Target, a DUF473 domain-containing protein from Thermococci: MELPLLSGITRRTLDSILRNPYRTIEIRSARNYLVLERVHEGDLIFLTYESLEDVTKGTEGIIAKVVRIERTHQRIPWEESDEREMSICRVQLRLVGLGRIIEIHEREGVTMVKVREMTHHEISMG

Starting design, a 69-residue minibinder: ERYRLFIVAPADKKSPHPYVFIREINSLTKAKAKAEKELKKPNTSVEVKSDGKWYKAEIKDGKLEFIKL

Structure prediction before any mutation:
């Protein structure tokens, strides 16, 4: 199963998803915002603590279903009048499971990962 | 015909993350002009969505091009 990658997700955010498997998070990262522009409600995504440049085969993370995507704009001071709004994405997620990357590909400028769902046994073997 | 520009601007003291700004432009010529203006700013990049396809705006040999992603 090939999933869009959200990288550099803080441990606090990942822990929040694990504790509340039906959780809304706010995405302010430009890279991750752009990934979510290619995603639809109902899609699966893969979230990892690792930064994009550190992601590799064997990287572990969270498999989540996108329940709802809301995009909003926050006003900020800017030099040009019609560029005074920053785009923010709020994503409601449902935890599906834990996974490990087995392949990495790029599609339309987005890092895609082929992921195998992890079992308790596999986690213990490291 | 319709070009949606995603302009990534660098982080500053009001935000620890780069900004994403969205502009919709209905002309290729104007879309390229806007992208070129933004790319002249430091640490700024532009991605473009048009007709369901994604492009990266780049200045190559002094000319702005939309490179399909």
């Amino acid at each position: 199963m090939e999933l869009p990658l959200l990288s550099g997700i803080t441990r606090r955010t990942l822990d929040s998803i694990l504790r509340n498997p039906y959780r809304t998070i706010e995405i302010r990262s430009a890279r991750n915002y752009l990934v979510l522009e290619r995603v639809h409600e109902g899609d699966l995504i893969f979230l990892t603590y690792e930064s994009l440049e550190d992601v590799t085969k064997g990287t572990e993370g969270i498999i989540a279903k996108v329940v709802r995507i809301e995009r909003t704009h926050q006003r900020i001071p800017w030099e040009e009048s019609d560029e005074r709004e920053m785009s923010i994405c709020r994503v409601q997620l449902r935890l599906v499971g834990l996974g490990r990357i087995i392949e990495i590909h790029e599609r339309e400028g987005v890092t895609m990962v082929k992921v195998r769902e992890m079992t308790h046994h596999e986690i213990s073997m490291g | 015909e319709r070009y949606r520009l995603f302009i990534v601007a660098p982080a500053d003291k009001k935000s620890p993350h780069p900004y994403v700004f969205i502009r919709e432009i209905n002309s290729l010529t104007k879309a390229k002009a806007k992208a070129e203006k933004e790319l002249k700013k430091p640490n700024t990049s532009v991605e473009v969505k048009s007709d369901g396809k994604w492009y990266k705006a780049e200045i190559k040999d002094g000319k702005l091009e939309f490179i399909k992603l």

The site combined a helical face of the target (Ala30, Tyr33, Leu34, Glu37, Arg38) with strands carrying Ile76, Trp78 and the stretch from Asp82 to Ser87. In the binder's second strand, Val20 formed a backbone hydrogen bond with target Ser87, while Tyr19 and Phe21 lay against target Ile76, Trp78 and Met86. Binder Phe6, Glu47 and Trp54 met the helical face. All structures were predicted, and changes in binding were scored computationally rather than measured. Each variant was made from, and compared with, the best design so far (the baseline).

Variant 1, carrying p.Phe6Met and p.Tyr19Phe, came out far behind in the prediction. In the binder's first strand, Phe6 had rested on target Tyr33, Leu34 and Glu37, and methionine replaced its rigid ring with a flexible chain. Position 19 lost only a hydroxyl. The complex could not be modelled with confidence, and the two effects could not be separated.

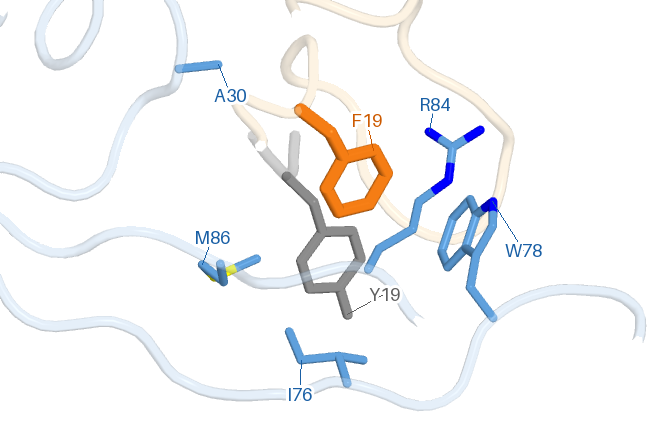
Binder p.Tyr19Phe near target Ile76, Trp78 and Met86, with the old side chain in gray, the new one in orange and target residues in blue. In every panel, a dashed line is a polar contact in that particular model; some don't hold up in repeat predictions, and the text doesn't count them.

Variant 2 combined p.Lys37Asn with p.Trp54Glu and scored about level with the baseline. Binder position 37, in the helix, made no consistent target contact in either form. In the fourth strand, Trp54 had lain against target Glu37 and Arg38, whereas Glu54 kept only Arg38 and formed a salt bridge with it. The charge pair may have offset the lost ring surface. Elsewhere, target Trp78 exchanged binder Tyr19 and Phe21 for Lys14. Neither substitution was kept.

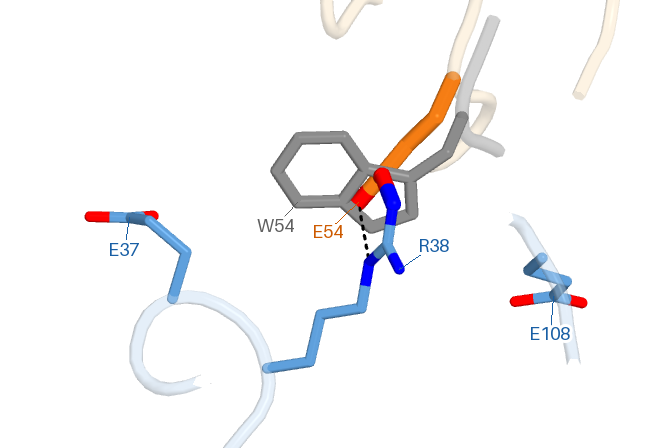
Binder p.Trp54Glu with target Glu37, Arg38 and Glu108.

With p.Tyr19Gly and p.Arg23Lys, in variant 3, the modelled interface deteriorated sharply, and no reliable placement emerged. Glycine removed the ring that had covered target Ile76, Trp78 and Met86, and it generally favors strands poorly. Lysine kept the charge of binder Arg23 but lacked its guanidinium group, which may have mattered for the hydrogen bond to the backbone of target Asp82.

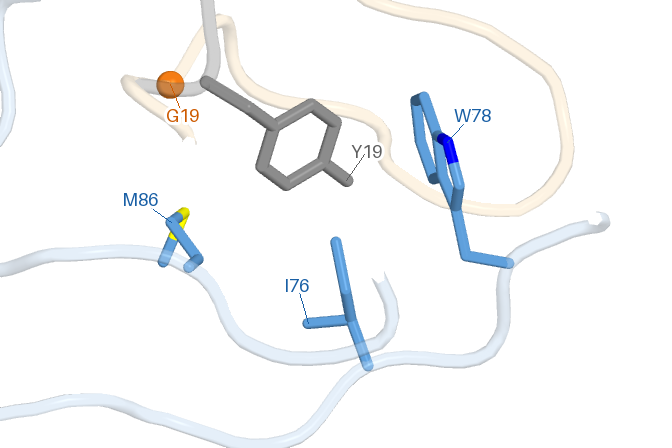
Binder p.Tyr19Gly, laid onto the baseline pose, with target Ile76, Trp78 and Met86.

Variant 4, with p.Lys14Glu and p.Tyr19Asn, was far inferior by the score. Binder Lys14, in a loop, had only grazed target Pro77, although reversing its charge near an acidic stretch could have been costly. Asparagine is small and polar, and probably covered the target's hydrophobic patch less well than Tyr19 had. The new contacts were too uncertain to confirm either idea.

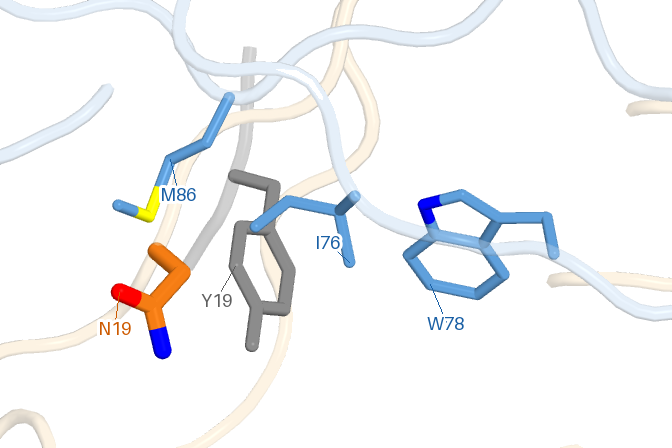
Binder p.Tyr19Asn beside target Ile76, Trp78 and Met86.

The substitutions p.Arg4Thr and p.His17Phe put variant 5 far behind in the prediction. Binder Arg4, in the first strand, had made marginal contact with target Glu37, and loop residue His17 had leaned on target Arg28. Losing a positive charge near the glutamate, or the polar character of the imidazole, might have contributed, but the binder could not be placed reliably.

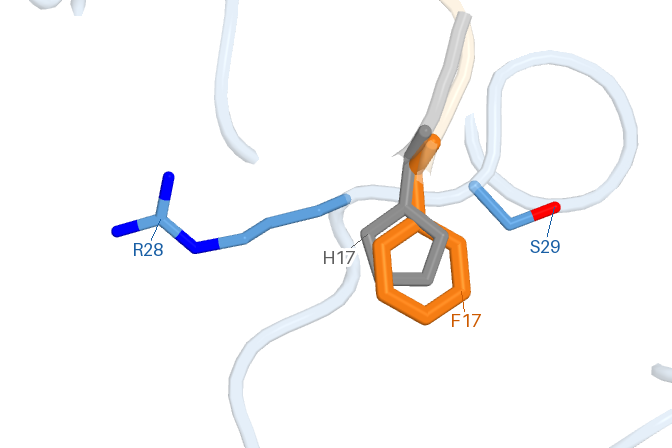
Binder p.His17Phe, superimposed on the baseline pose, with target Arg28 and Ser29.

Variant 6 carried p.Glu38Ala and p.Leu69Ile, and its modelled interface deteriorated greatly, leaving no dependable binding mode. Glu38, in the binder's helix, had sat near the like charge of target Glu83, and terminal Leu69 had touched target Glu108 and Gly109. Removing a repulsion and exchanging two isomers looked mild, so these contacts did not explain the result.

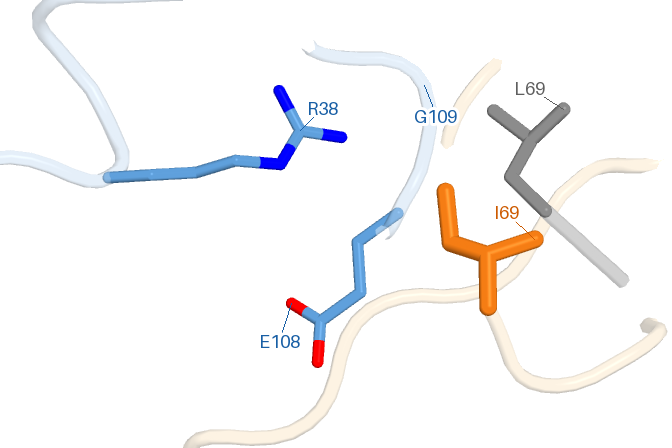
Binder p.Leu69Ile with target Arg38, Glu108 and Gly109.

Variant 7, pairing p.Ser15Lys with p.Arg23Lys, was much inferior by the score, and its position on the target was uncertain. Binder Ser15, in a loop, had had no stable partner, whereas Arg23 had engaged target Asp82 and Glu83. This second loss involving Lys23 suggested that charge alone could not replace arginine's reach and hydrogen bonding, although the substitution was not isolated.

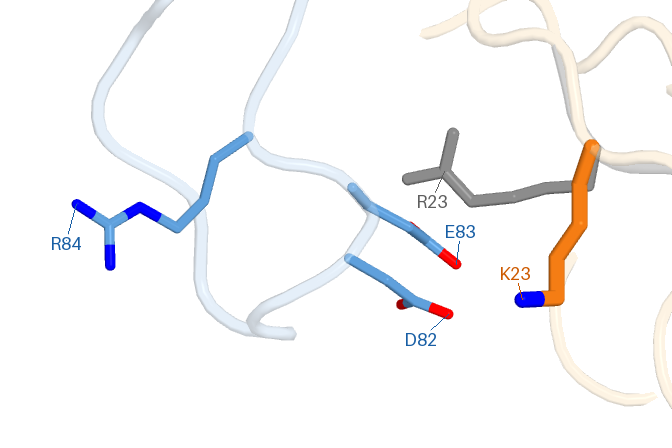
Binder p.Arg23Lys, laid onto the baseline pose, with target Asp82, Glu83 and Arg84.

In variant 8, p.Phe21Arg and p.Ile22Gln together came out far behind. Binder Phe21 had spanned target Ile76, Trp78, Glu83, Glu85 and Met86, while Ile22, on the strand's other face, had met target Tyr33 and Ser87. Two long polar side chains may have fitted these surfaces poorly, but no trustworthy complex was obtained to show how.

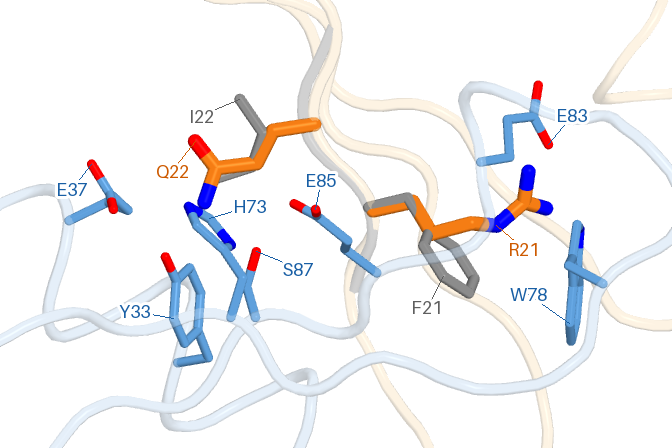
Binder p.Phe21Arg and p.Ile22Gln, overlaid on the baseline pose, with target Tyr33, Trp78, Glu83, Glu85 and Ser87.

Variant 9 introduced p.Ala9Ser and p.Ile22Pro, and the modelled interface deteriorated severely. Serine added a hydroxyl where binder Ala9, in the first strand, had touched target Trp78. Proline lacks an amide hydrogen and restricts the backbone, so it plausibly distorted the second strand beside target Ser87. The prediction settled on no clear arrangement.

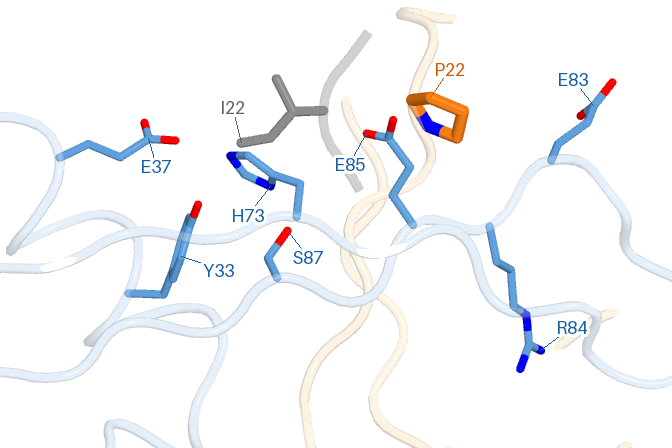
Binder p.Ile22Pro among target Tyr33, His73, Glu85 and Ser87.

Variant 10, bearing p.Ile22Arg and p.Trp54Glu, was far inferior by the score and could not be positioned with confidence. Because Glu54 had been tolerated in variant 2, Arg22 was the likelier cause. Its long, charged side chain may not have suited the space that isoleucine had occupied against target Tyr33 and Ser87.

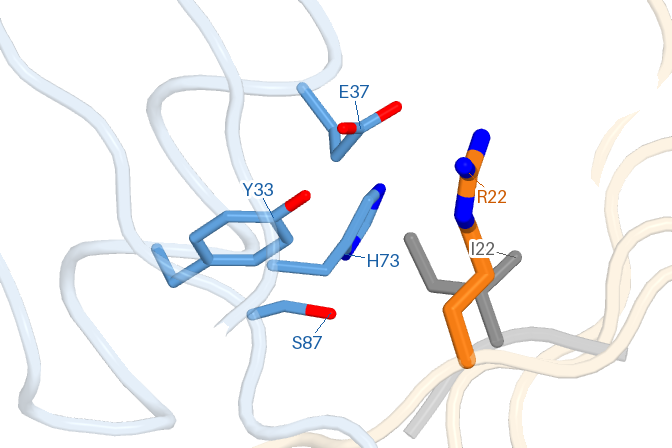
Binder p.Ile22Arg with target Tyr33, Glu37, His73 and Ser87.

Variant 11, with p.Pro18Gly and p.Trp54Phe, came out ahead in the prediction. Binder Phe54 retained the contacts with target Glu37 and Arg38 using a smaller ring. In the loop, Pro18 had brushed target Arg28 and Ala30, and Gly18 brushed only Arg28. Elsewhere, target Arg84 gained packing from binder Phe21 and a salt bridge with binder Glu38, though it also neared the like charge of binder Lys34. Binder Phe21 and Arg23 left target Glu83, and Arg23 lost its bond to target Asp82. A more flexible loop may have allowed this adjustment, but neither substitution could be credited alone. Both entered the baseline.

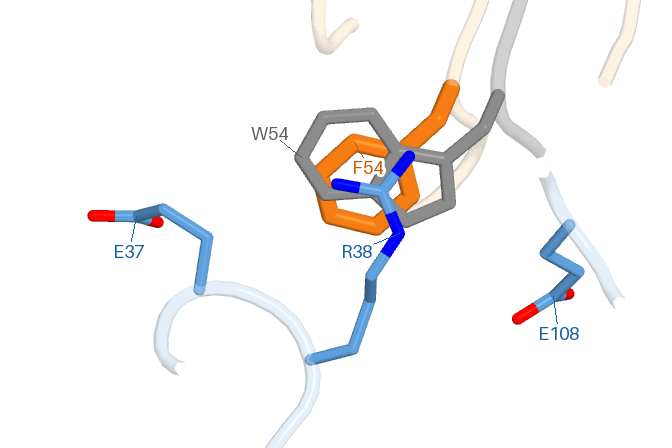
Binder p.Trp54Phe against target Glu37, Arg38 and Glu108.

With p.Val20Met and p.Phe54Glu, variant 12 fell far behind the new baseline and had no well-defined binding mode. Binder Val20 had fitted against target Ala30 and Tyr33 while pairing with the backbone of target Ser87, and a longer methionine may have crowded that pairing. Glu54 had been tolerated earlier, though in a different background, so losing the ring could also have contributed.

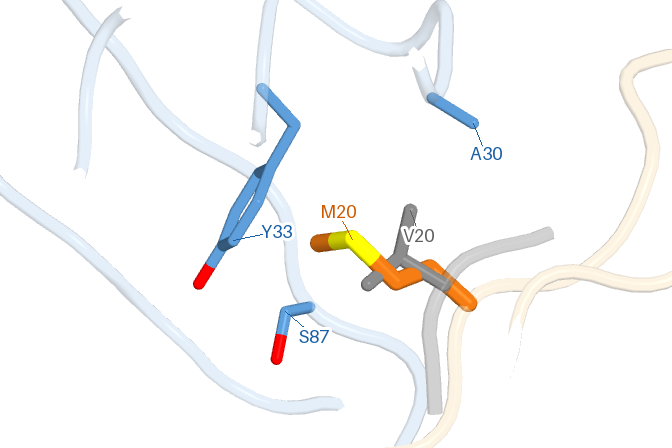
Binder p.Val20Met, laid onto the baseline pose, with target Ala30, Tyr33 and Ser87.

Variant 13 combined p.His17Met with p.Leu69Val and was greatly inferior by the score. In this baseline, binder His17 had rested on target Ser29, and Leu69 on target Glu108 and Gly109. Methionine removed a polar ring and valine shortened the terminal side chain. Either might have loosened a peripheral contact, but the model was too uncertain to tell.

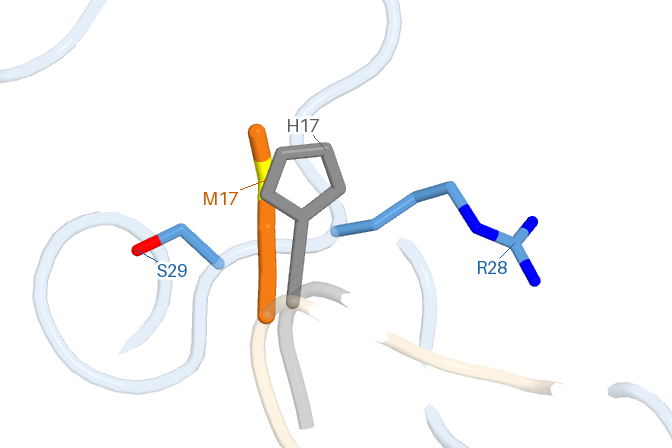
Binder p.His17Met next to target Arg28 and Ser29.

After p.Ile7Glu and p.Ile22Leu, in variant 14, the modelled interface deteriorated steeply and lost any reliable geometry. Binder Ile7 had scarcely reached target Arg84, so a charge in that first-strand position may instead have disturbed the binder's own fold. Leucine kept position 22 hydrophobic where it had faced target Tyr33 and Ser87, but gave up the β-branching that favors strands.

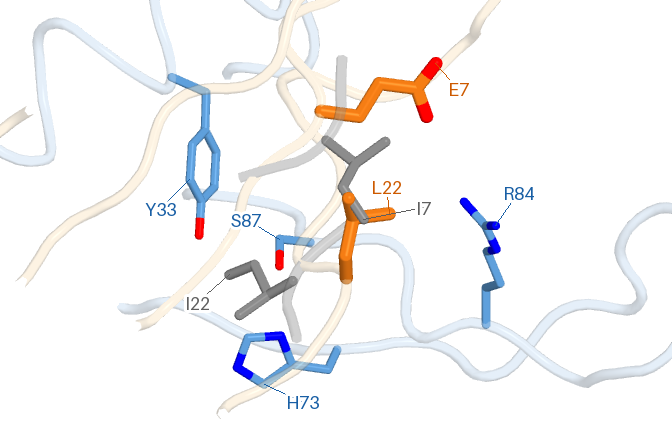
Binder p.Ile22Leu and p.Ile7Glu, superimposed on the baseline pose, with target Tyr33, His73, Arg84 and Ser87.

Variant 15, carrying p.Ile22Thr and p.Lys41Arg, was superior by the score. Binder position 22 exchanged its packing against target Tyr33 and Ser87 for a backbone-to-backbone hydrogen bond with target Glu85, and binder Val20 gained packing against Ser87. Threonine is small and β-branched, which may have let the strands approach more closely. In a binder loop, Arg41 kept lysine's salt bridge with target Glu79 and its proximity to target Arg84. The contacts pointed to Thr22 without isolating it, and both substitutions were carried forward.

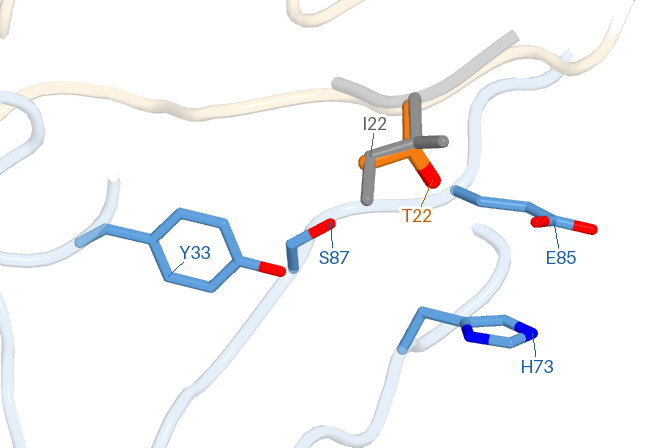
Binder p.Ile22Thr with target Tyr33, His73, Glu85 and Ser87.

The pair p.Glu47Met and p.Leu69Phe left variant 16 far behind in the prediction. In the binder's third strand, Met47 still touched target Leu34 but lost glutamate's salt bridge with target Arg38. Phe69 kept the contacts with target Glu108 and Gly109. The missing charge pair was the more visible explanation, although every variant altering Leu69 had fared badly.

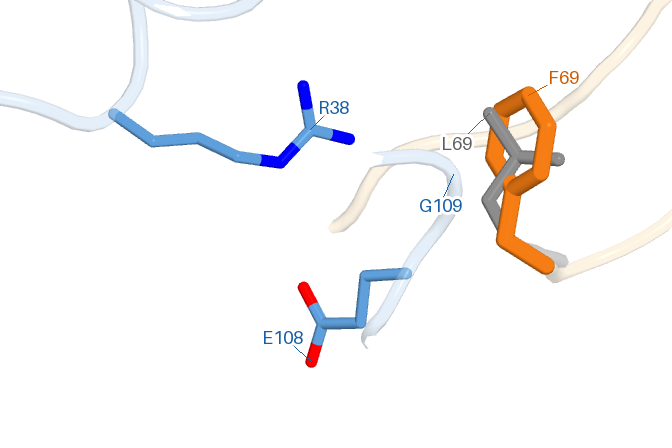
Binder p.Leu69Phe near target Arg38, Glu108 and Gly109.

Variant 17 combined p.Tyr19Phe with p.Phe21Glu, and the modelled interface improved greatly. Binder Phe19 retained target Ile76, Trp78 and Met86 and added Arg84. Binder Glu21 gave up the hydrophobic patch, forming a salt bridge with target Arg84 and a hydrogen bond to the backbone of target Glu85. Binder Arg4 gained a salt bridge with target Glu37, and Val20 gained contact with target Leu34 and another hydrogen bond to Ser87. Binder Thr22 lost its bond to Glu85, and binder Lys34 no longer lay near Arg84. One ring apparently sufficed for the patch, freeing position 21 for polar partners, though the benefit could be assigned only to the pair. Both were kept, which also suggested that Phe19 alone had not caused the loss in variant 1.

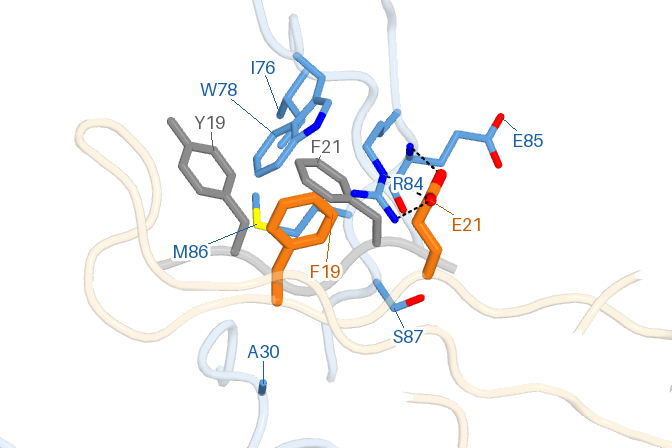
Binder p.Tyr19Phe and p.Phe21Glu with target Ile76, Trp78, Arg84, Glu85 and Met86.

Variant 17 was the best design overall and came out far ahead of the start, with a confidently predicted interface. It carried p.Pro18Gly, p.Tyr19Phe, p.Phe21Glu, p.Ile22Thr, p.Lys41Arg and p.Trp54Phe.

Final sequence: ERYRLFIVAPADKKSPHGFVETREINSLTKAKAKAEKELKRPNTSVEVKSDGKFYKAEIKDGKLEFIKL

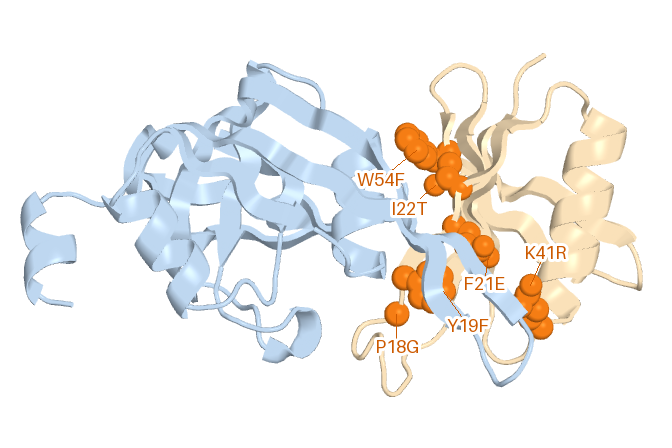
The whole final complex, with the target in pale blue, the binder in pale orange and side chains that differ from the start as orange spheres.

The predictions favored a binder whose second strand paired with the target backbone at Ser87. Along that strand, they favored an aromatic ring at 19 for target Ile76, Trp78 and Met86, a compact valine at 20 for target Ala30, Tyr33 and Leu34, and an acid at 21 for target Arg84. A small β-branched residue suited position 22, where threonine hydrogen-bonded to target Ser87 in the final model. On the helical face, rings at binder positions 6 and 54 were accompanied by complementary charges, with binder Arg4 meeting target Glu37 and binder Glu47 meeting target Arg38. In the final model, binder Arg23 and Arg41 also formed salt bridges with target Glu85 and Asp82, respectively.

The predictions disfavored variants that removed the ring at binder position 6 or 19, lengthened Val20, neutralized Glu47, or put glutamine, proline, arginine or leucine at 22. Variants replacing binder His17, Arg23 or Leu69 also fell far behind, even when the change was conservative. Because substitutions always came in pairs, each of these positional preferences remained an inference.